Substitutions in an antibody Fv against a stress-response A/B barrel protein

The target is a stress-response A/B barrel domain-containing protein from Gammaproteobacteria.

Target sequence: MIRHFVFVKFKDSLSDADVAEMVRLFARMADEIDEVAAFEYGPNNSTEGLTKGLEHCFNLTFATVADRDAYLPHPKHEAFKDVFVPTIADVMVFDYEVAE

Starting Fv, with heavy (HC) and light (LC) chains each numbered sequentially: VH: QVQLVQSGAEVKKPGSSVKVSCKASGGTFYPVTISWVRQAPGQGLEYLGWILVLGSVEKYNEKFKGRVTITADKSTSTAYMELSSLRSEDTAVYYCARKDYPKPGEYEPKYYWGQGTMVTVSS VL: DVVMTQSPLSLPVTLGQPASISCRSSQSIVNRDGFTYLYWFQQRPGQSPRRLIYKVSNRDSGVPDRFSGSGSGTDFTLKISRVEAEDVGVYYCMQSLNFKYTFGQGTKLEIK

Predicted complex (target, then binder):
């Protein structure tokens, strides 16, 4: 089982409504791709001041490495990136395998 | 079906500005990408820039940065391109192009073009 | 900036015969996601451009089977297996790596 984390700083031009729509589009993209087993999103609520400005976290779960590898080039993921990548000022991606 | 209708032809003097509109009908205008491309007489296509309507995120061809402003109005489903400090070499047909976000069951974004707007710069 | 170079710039073809258009990029246009963002557009006389091929080889909706795209690295080809009268026009390749778009010079296809 693979956890795929995407930590995001959105560009200042995005309103709170724009961010909410982006979250909804991310969730829809995840739902439309059979290889994605789970989707989760949350804004930062840590008070330690250590986010480096990455205040939004998206988390996808894949059952296998093969599912994650099929997700990356998936056409719906590509179409989502066309609207997602321009809106972000900074991003960190972190994947790890979860033992069952 | 999506259609893009552009504003009418314009004749401008050197040093002035032009603002071309591109109105979308059909489909949703959010989130879409509106690109602007021009074609001088007898010449090829030249990219100017684009706007992603979601968040009003813009990107410009460096050649035109500082002279081109691209905007969008979600409430009227209209994008605009304004080119300032016009010169004779800016005489061209200006096209808008729209890239839609795919509908369920679609894998690649649909791509639509406006009819073009002739801008003539002469003294 | 990535420079896109097409050849030939003028392509006279007999009706019913094949046509082939080459496009070369000045550097690799393969993105980090493994995809090659190479597109082909058709512009018929007096009309707006329309997309024919996306991501090297995929036909857009409503594009006839006689159009095909191929290539890899920096060398790409658009083929028309059997030219019809409606195929007259100018063909452009375009790359969109890093959301920066550049077009080739265009290839004017004419019927002999």
């Amino acid at each position: 089982m693979i956890r795929h984390f995407v930590f995001v700083k959105f560009k200042d031009s995005l309103s709170d409504a724009d961010v909410a729509e982006m979250v909804r589009l991310f969730a829809r993209m995840a739902d439309e791709i059979d290889e994605v087993a789970a989707f989760e999103y949350g804004p930062n609520n840590s008070t330690e001041g250590l986010t480096k400005g990455l205040e939004h976290c998206f988390n996808l779960t894949f059952a296998t490495v093969a599912d994650r590898d099929a997700y990356l080039p998936h056409p719906k993921h590509e179409a989502f990136k066309d609207v997602f990548v321009p809106t972000i000022a900074d991003v960190m991606v972190f994947d790890y395998e979860v033992a069952e | 079906q999506v259609q893009l209708v552009q504003s009418g032809a314009e004749v401008k003097k050197p040093g002035s500005s032009v603002k071309v509109s591109c109105k979308a009908s059909g489909g949703t205008f959010y989130p879409v990408t509106i690109s602007w491309v021009r074609q001088a007489p007898g010449q090829g296509l030249e990219y100017l820039g684009w706007i992603l309507v979601l968040g009003s995120v813009e990107k410009y061809n460096e050649k035109f940065k500082g002279r081109v402003t691209i905007t969008a109005d979600k409430s009227t489903s209209t994008a605009y391109m304004e080119l300032s400090s016009l010169r004779s070499e800016d005489t061209a047909v200006y096209y808008c192009a729209r890239k839609d976000y795919p509908k369920p069951g679609e894998y690649e974004p649909k791509y639509y073009w406006g009819q073009g707007t002739m801008v003539t710069v002469s003294s | 900036d990535v420079v896109m170079t097409q050849s030939p710039l003028s392509l006279p073809v007999t009706l019913g015969q094949p046509a082939s258009i080459s496009c070369r990029s000045s550097q690799s246009i393969v993105n980090r996601d493994g995809f090659t963002y190479l597109y082909w557009f058709q512009q018929r006389p007096g009309q707006s451009p329309r997309r024919l091929i996306y991501k090297v080889s995929n036909r857009d909706s409503g594009v006839p089977d006689r159009f095909s795209g191929s290539g890899s690295g920096t060398d790409f080809t658009l083929k028309i297996s059997r030219v019809e009268a409606e195929d007259v026009g100018v063909y452009y390749c375009m790359q969109s790596l890093n959301f920066k778009y550049t077009f080739g010079q265009g290839t004017k296809l004419e019927i002999k």

All structures and effects described here are predictions, and none rests on a binding measurement.

The first mutant, HC G55I with LC F35N, is computed to be strongly unfavorable. In the starting design, the HC G55 backbone hydrogen-bonds to target S13, and LC F35 rests against target P73 and E78. The mutant cannot be placed reliably on the target. A branched side chain may crowd the CDR-H2 turn, but neither substitution is tested alone.

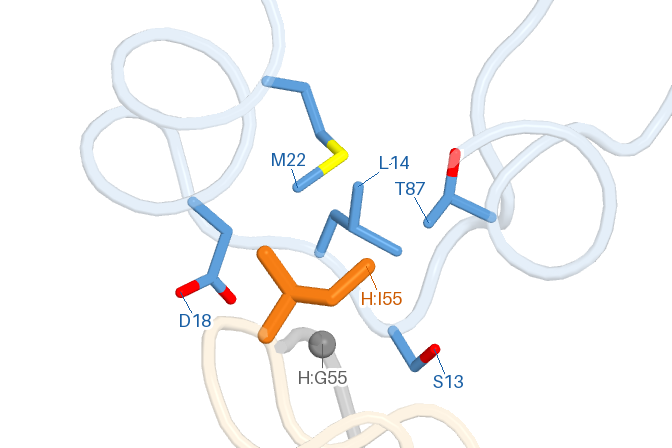
HC G55I near target S13, L14 and D18, with the old residue gray, the new one orange and the target blue. The close-ups each come from a single predicted structure, whose polar contacts are dashed; a bond that most other predictions lack is treated as absent in the text.

HC K103G is computed to be neutral, leaving the starting design as the incumbent. The CDR-H3 lysine only grazes target R28 and K76, so there is probably little to lose. Glycine makes a backbone hydrogen bond to target K76, while HC K99 loses its packing against target D82.

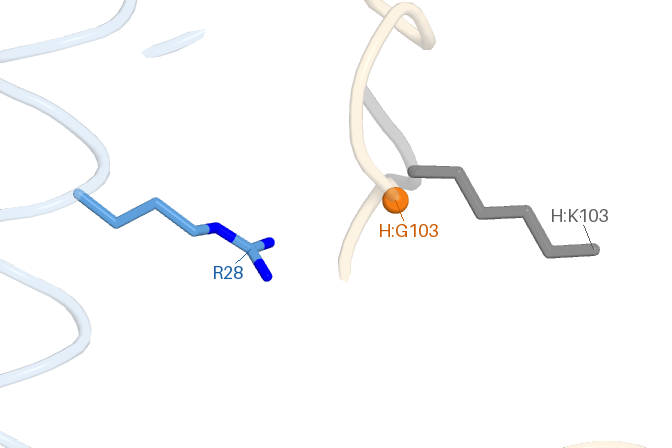
HC K103G beside target R28.

Combining HC L54H with HC Y107V is computed to be highly unfavorable. In the incumbent, HC L54 lies against target E21 and M22, and HC Y107 covers target H74, P75 and K76. No dependable binding mode emerges for the mutant. A more polar side chain at one site or a smaller one at the other could weaken that packing.

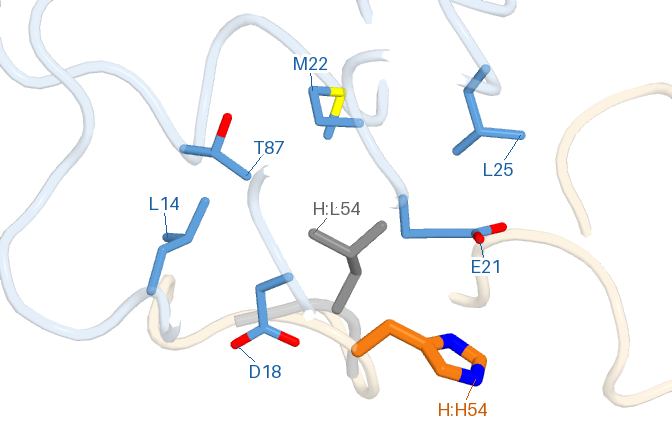
HC L54H, overlaid on the incumbent's pose, near target L14, D18, E21 and M22.

LC Y37K is computed to be favorable and becomes the incumbent. The CDR-L1 tyrosine hydrogen-bonds to target E78, whereas lysine forms salt bridges with both E78 and D82. These acidic residues lie about one helical turn apart, and a flexible, positively charged side chain probably complements the pair better than a neutral hydroxyl does.

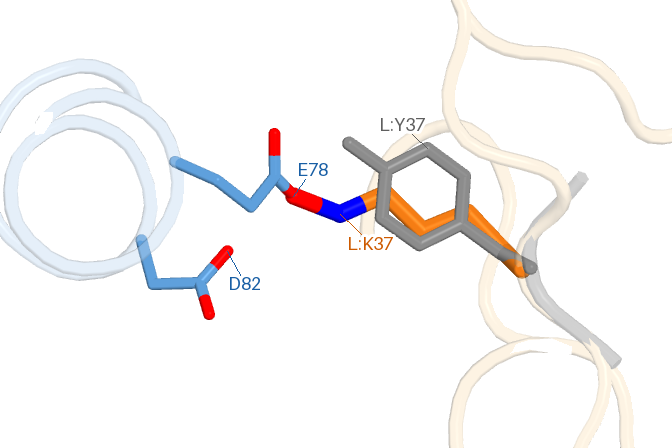
LC Y37K with target E78 and D82.

For HC P31V with HC E58T, the computed effect is strongly favorable, and both are carried forward. The CDR-H1 proline contacts target L25, while valine also reaches target E21 and V83. Nearby, HC L54 gains packing against target L14 and D18. HC position 58 has no persistent target contact before or after. Fuller coverage of the nonpolar surface is a plausible explanation, although an indirect contribution from HC E58T cannot be excluded.

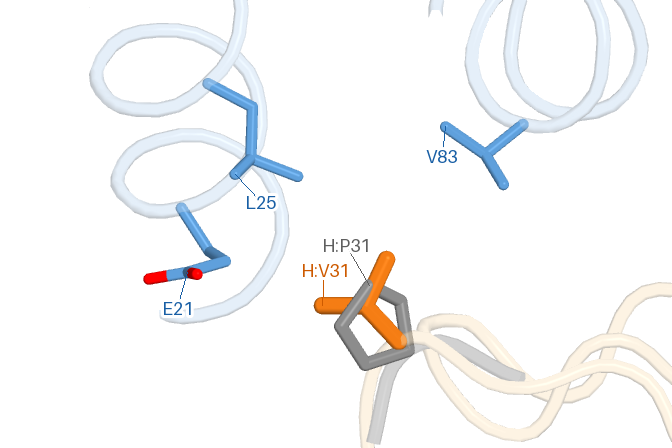
HC P31V with target E21, L25 and V83.

The mutant carrying HC V57K and LC N31H is computed to be very unfavorable and is discarded. In the incumbent, HC V57 in CDR-H2 sits against target P86, and LC N31 just brushes target E78. The mutant's placement is too uncertain to assign new contacts. Lysine may suit the nonpolar proline surface poorly, or histidine may disturb CDR-L1.

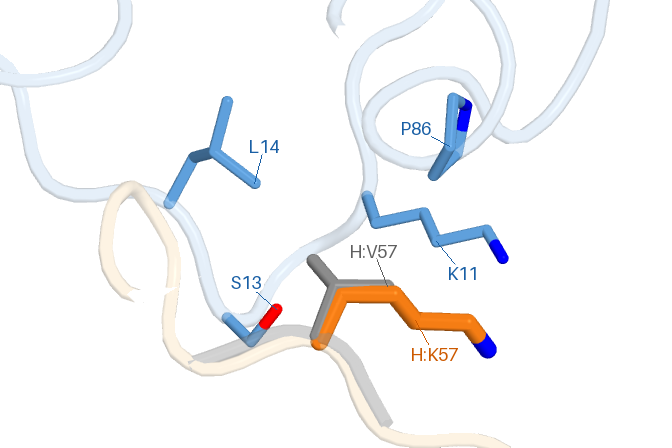
HC V57K near target K11, S13, L14 and P86.

Together, HC P104R and HC P109G are computed to be favorable, giving a new incumbent. Arginine keeps the proline's contact with target R28, extends to E32 and forms a salt bridge with D31. Glycine gives up only a marginal contact with target A79. Elsewhere, the HC G105 backbone gains a hydrogen bond to target E32, and target E78 gains a hydrogen bond from LC N31 and packing from LC K37, while HC P102 leaves target A79. The benefit could come from the added contacts or from CDR-H3 settling differently without these prolines.

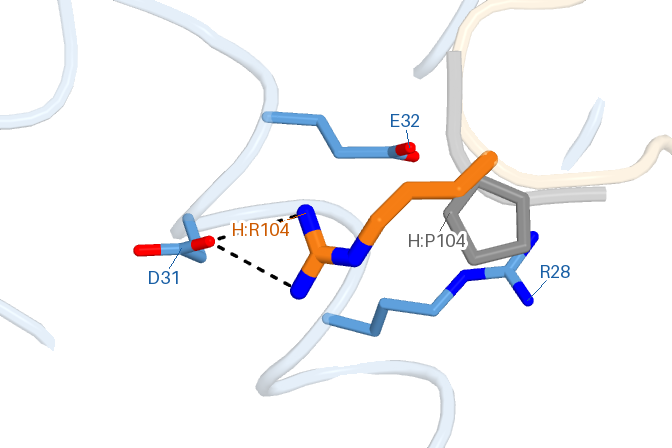
HC P104R with target R28, D31 and E32.

HC R104P with LC D33Y is computed to be neutral, and the incumbent stands. The restored proline contacts only target R28, without the salt bridge to D31. In CDR-L1, tyrosine trades a salt bridge with target K81 for packing on L72 and K81, and removes a negative charge close to target E78. These changes may offset one another, or each may be small.

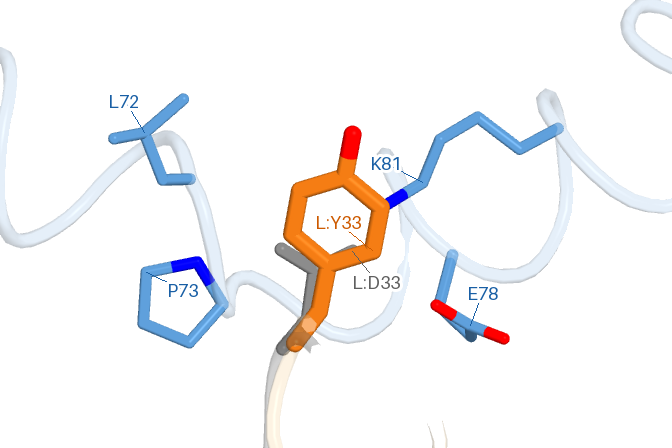
LC D33Y with target L72, P73, E78 and K81.

Pairing HC R104P with HC G105D likewise has no clear computed effect and is not retained. Proline loses target D31 and E32, keeps R28 and adds a backbone hydrogen bond to K76. Aspartate lacks the glycine's hydrogen bond to target E32 and finds no lasting partner. The contacts with this acidic edge of the site therefore appear dispensable.

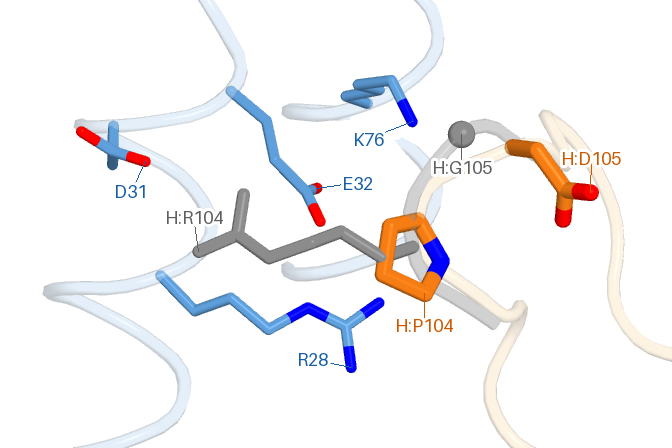
HC R104P and HC G105D near target R28, D31, E32 and K76.

HC Y30T with HC L54P is computed to be unfavorable and is rejected. HC Y30 hydrogen-bonds to target D18 and lies against E21, and the shorter threonine does neither. HC L54 spans target L14, D18, E21 and M22, of which proline retains only M22. Other contacts shift both ways, including a new salt bridge from HC K74 to target D18 and lost packing of HC V57 on target T87. Reduced coverage of the target helix bearing D18 and E21 probably explains the decline, though the share of each substitution is unknown.

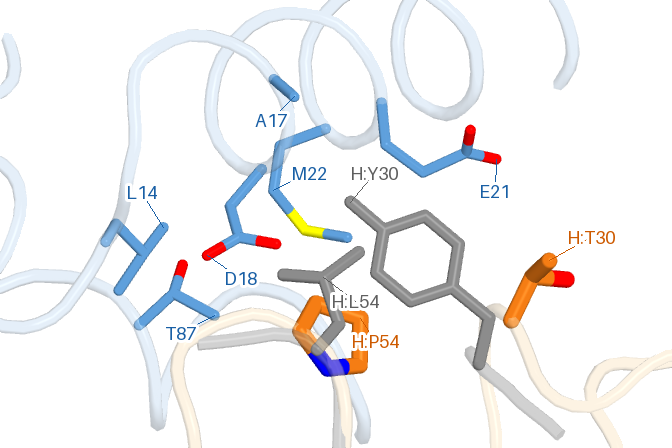
HC L54P and HC Y30T near target L14, D18, E21 and M22.

The computed outcome for HC K103D with LC D33Y is neutral, so neither is kept. Lysine and aspartate alike only skim target R28, which may be why the charge reversal is tolerated. The LC tyrosine again replaces a salt bridge with packing, here on target L72, P73 and K81. HC G105 loses its hydrogen bond to target E32.

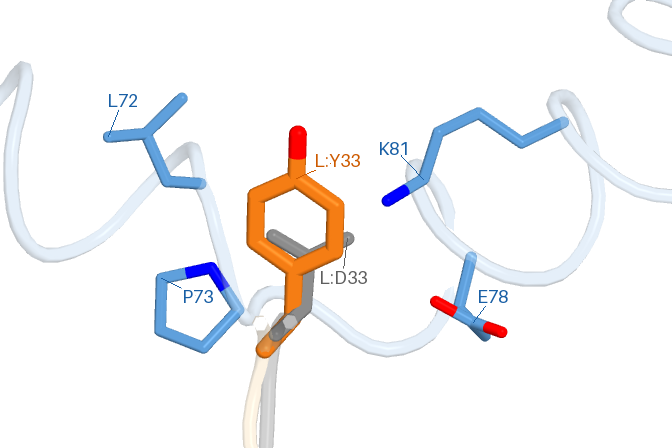
LC D33Y beside target L72, P73, E78 and K81.

HC R104K with LC F35N is computed to be neutral and does not displace the incumbent. Lysine loses the salt bridge to target D31 and scarcely reaches R28 and E32. LC F35 covers target P73, H74, P75 and E78, whereas asparagine packs only against P73 and E78 but hydrogen-bonds to E78 and the P73 backbone. Polar contacts thus seem able to replace some aromatic packing. This tolerance points to HC G55I as the likelier liability in the first mutant, although the backgrounds differ.

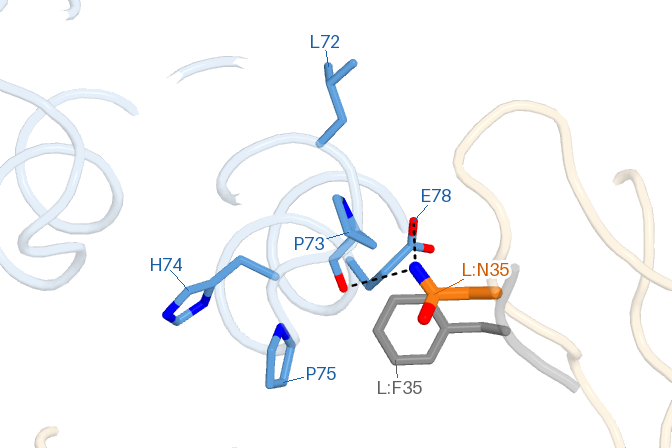
LC F35N with target P73, H74, P75 and E78.

On its own, HC L52I is computed to make little difference and is not adopted. Packing by this CDR-H2 residue moves from target V83 to P86, apparently an even exchange between neighboring nonpolar surfaces.

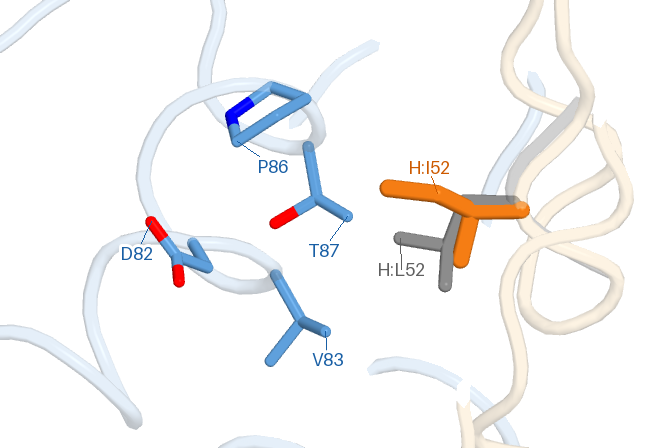
HC L52I near target V83 and P86.

HC Y101F is also computed to be neutral, and tyrosine stays. Either ring at this CDR-H3 position lies against target L25, R28, F80 and V83, suggesting that the ring supplies the interaction and the hydroxyl adds little.

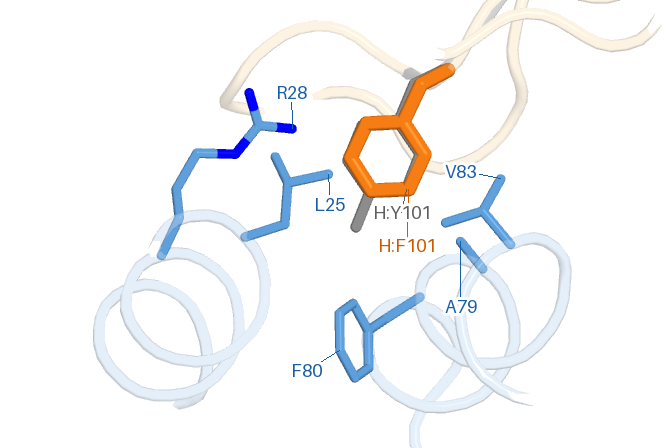
HC Y101F among target L25, R28, F80 and V83.

With HC R104P and HC Y107F, the computed result is essentially unchanged, and the incumbent is kept. Phenylalanine preserves the tyrosine's packing on target P75 and K76, proline again contacts only target R28, and LC K55 gains a salt bridge to target D82. The repeated tolerance of arginine's removal hints that HC P109G contributes to the earlier joint gain, but no mutant isolates it.

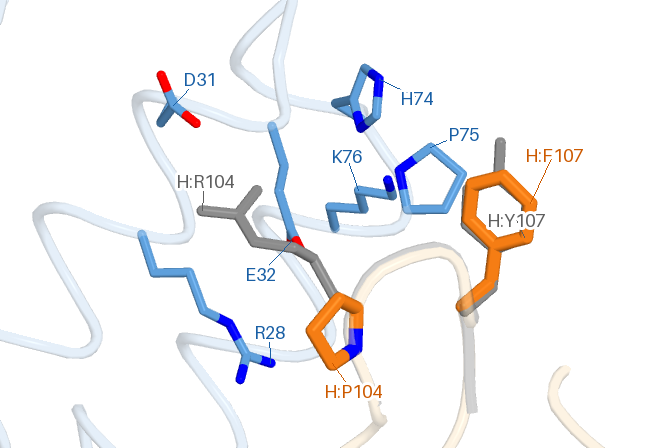
HC Y107F and HC R104P near target R28, D31, P75 and K76.

The best design overall carries LC Y37K and HC P31V, E58T, P104R and P109G. Relative to the start, this combination is computed to be strongly favorable, and its interface is predicted with confidence.

Final sequence: VH: QVQLVQSGAEVKKPGSSVKVSCKASGGTFYVVTISWVRQAPGQGLEYLGWILVLGSVTKYNEKFKGRVTITADKSTSTAYMELSSLRSEDTAVYYCARKDYPKRGEYEGKYYWGQGTMVTVSS VL: DVVMTQSPLSLPVTLGQPASISCRSSQSIVNRDGFTKLYWFQQRPGQSPRRLIYKVSNRDSGVPDRFSGSGSGTDFTLKISRVEAEDVGVYYCMQSLNFKYTFGQGTKLEIK

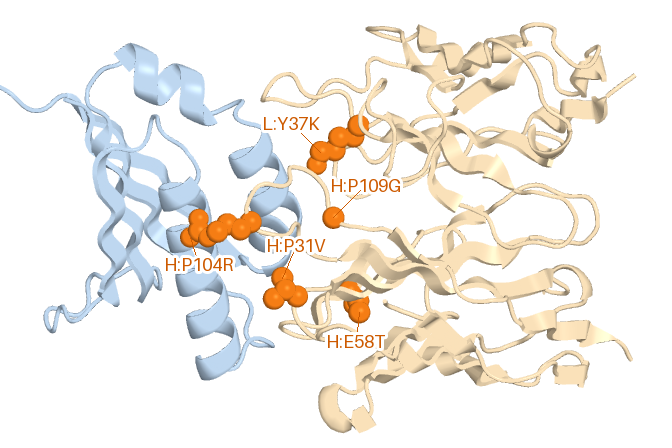
The whole final complex, with the target pale blue, the binder pale orange and side chains that differ from the start as orange spheres.

Against this target, the predictions favor positive charge facing target E78 and D82, supplied by lysine at LC 37 alongside HC K99. They also favor broad nonpolar coverage around target L25 and V83, with valine at HC 31 (introduced together with HC E58T) and tyrosine or phenylalanine at HC 101. Large side chains, HC Y30 and L54, cover target D18 and E21, while HC W50, HC V57 and LC F99 surround target P86. HC 107 accepts tyrosine or phenylalanine against target P75 and K76, and HC 52 accepts leucine or isoleucine. HC 103 to 105 and LC 33 and 35 appear permissive, so a modelled salt bridge there need not improve predicted binding.

The changes to avoid, each seen only in a double mutant, are bulk at HC G55, charge at HC V57, histidine at LC N31, histidine or proline at HC L54, and small side chains in place of the rings at HC Y30 and Y107.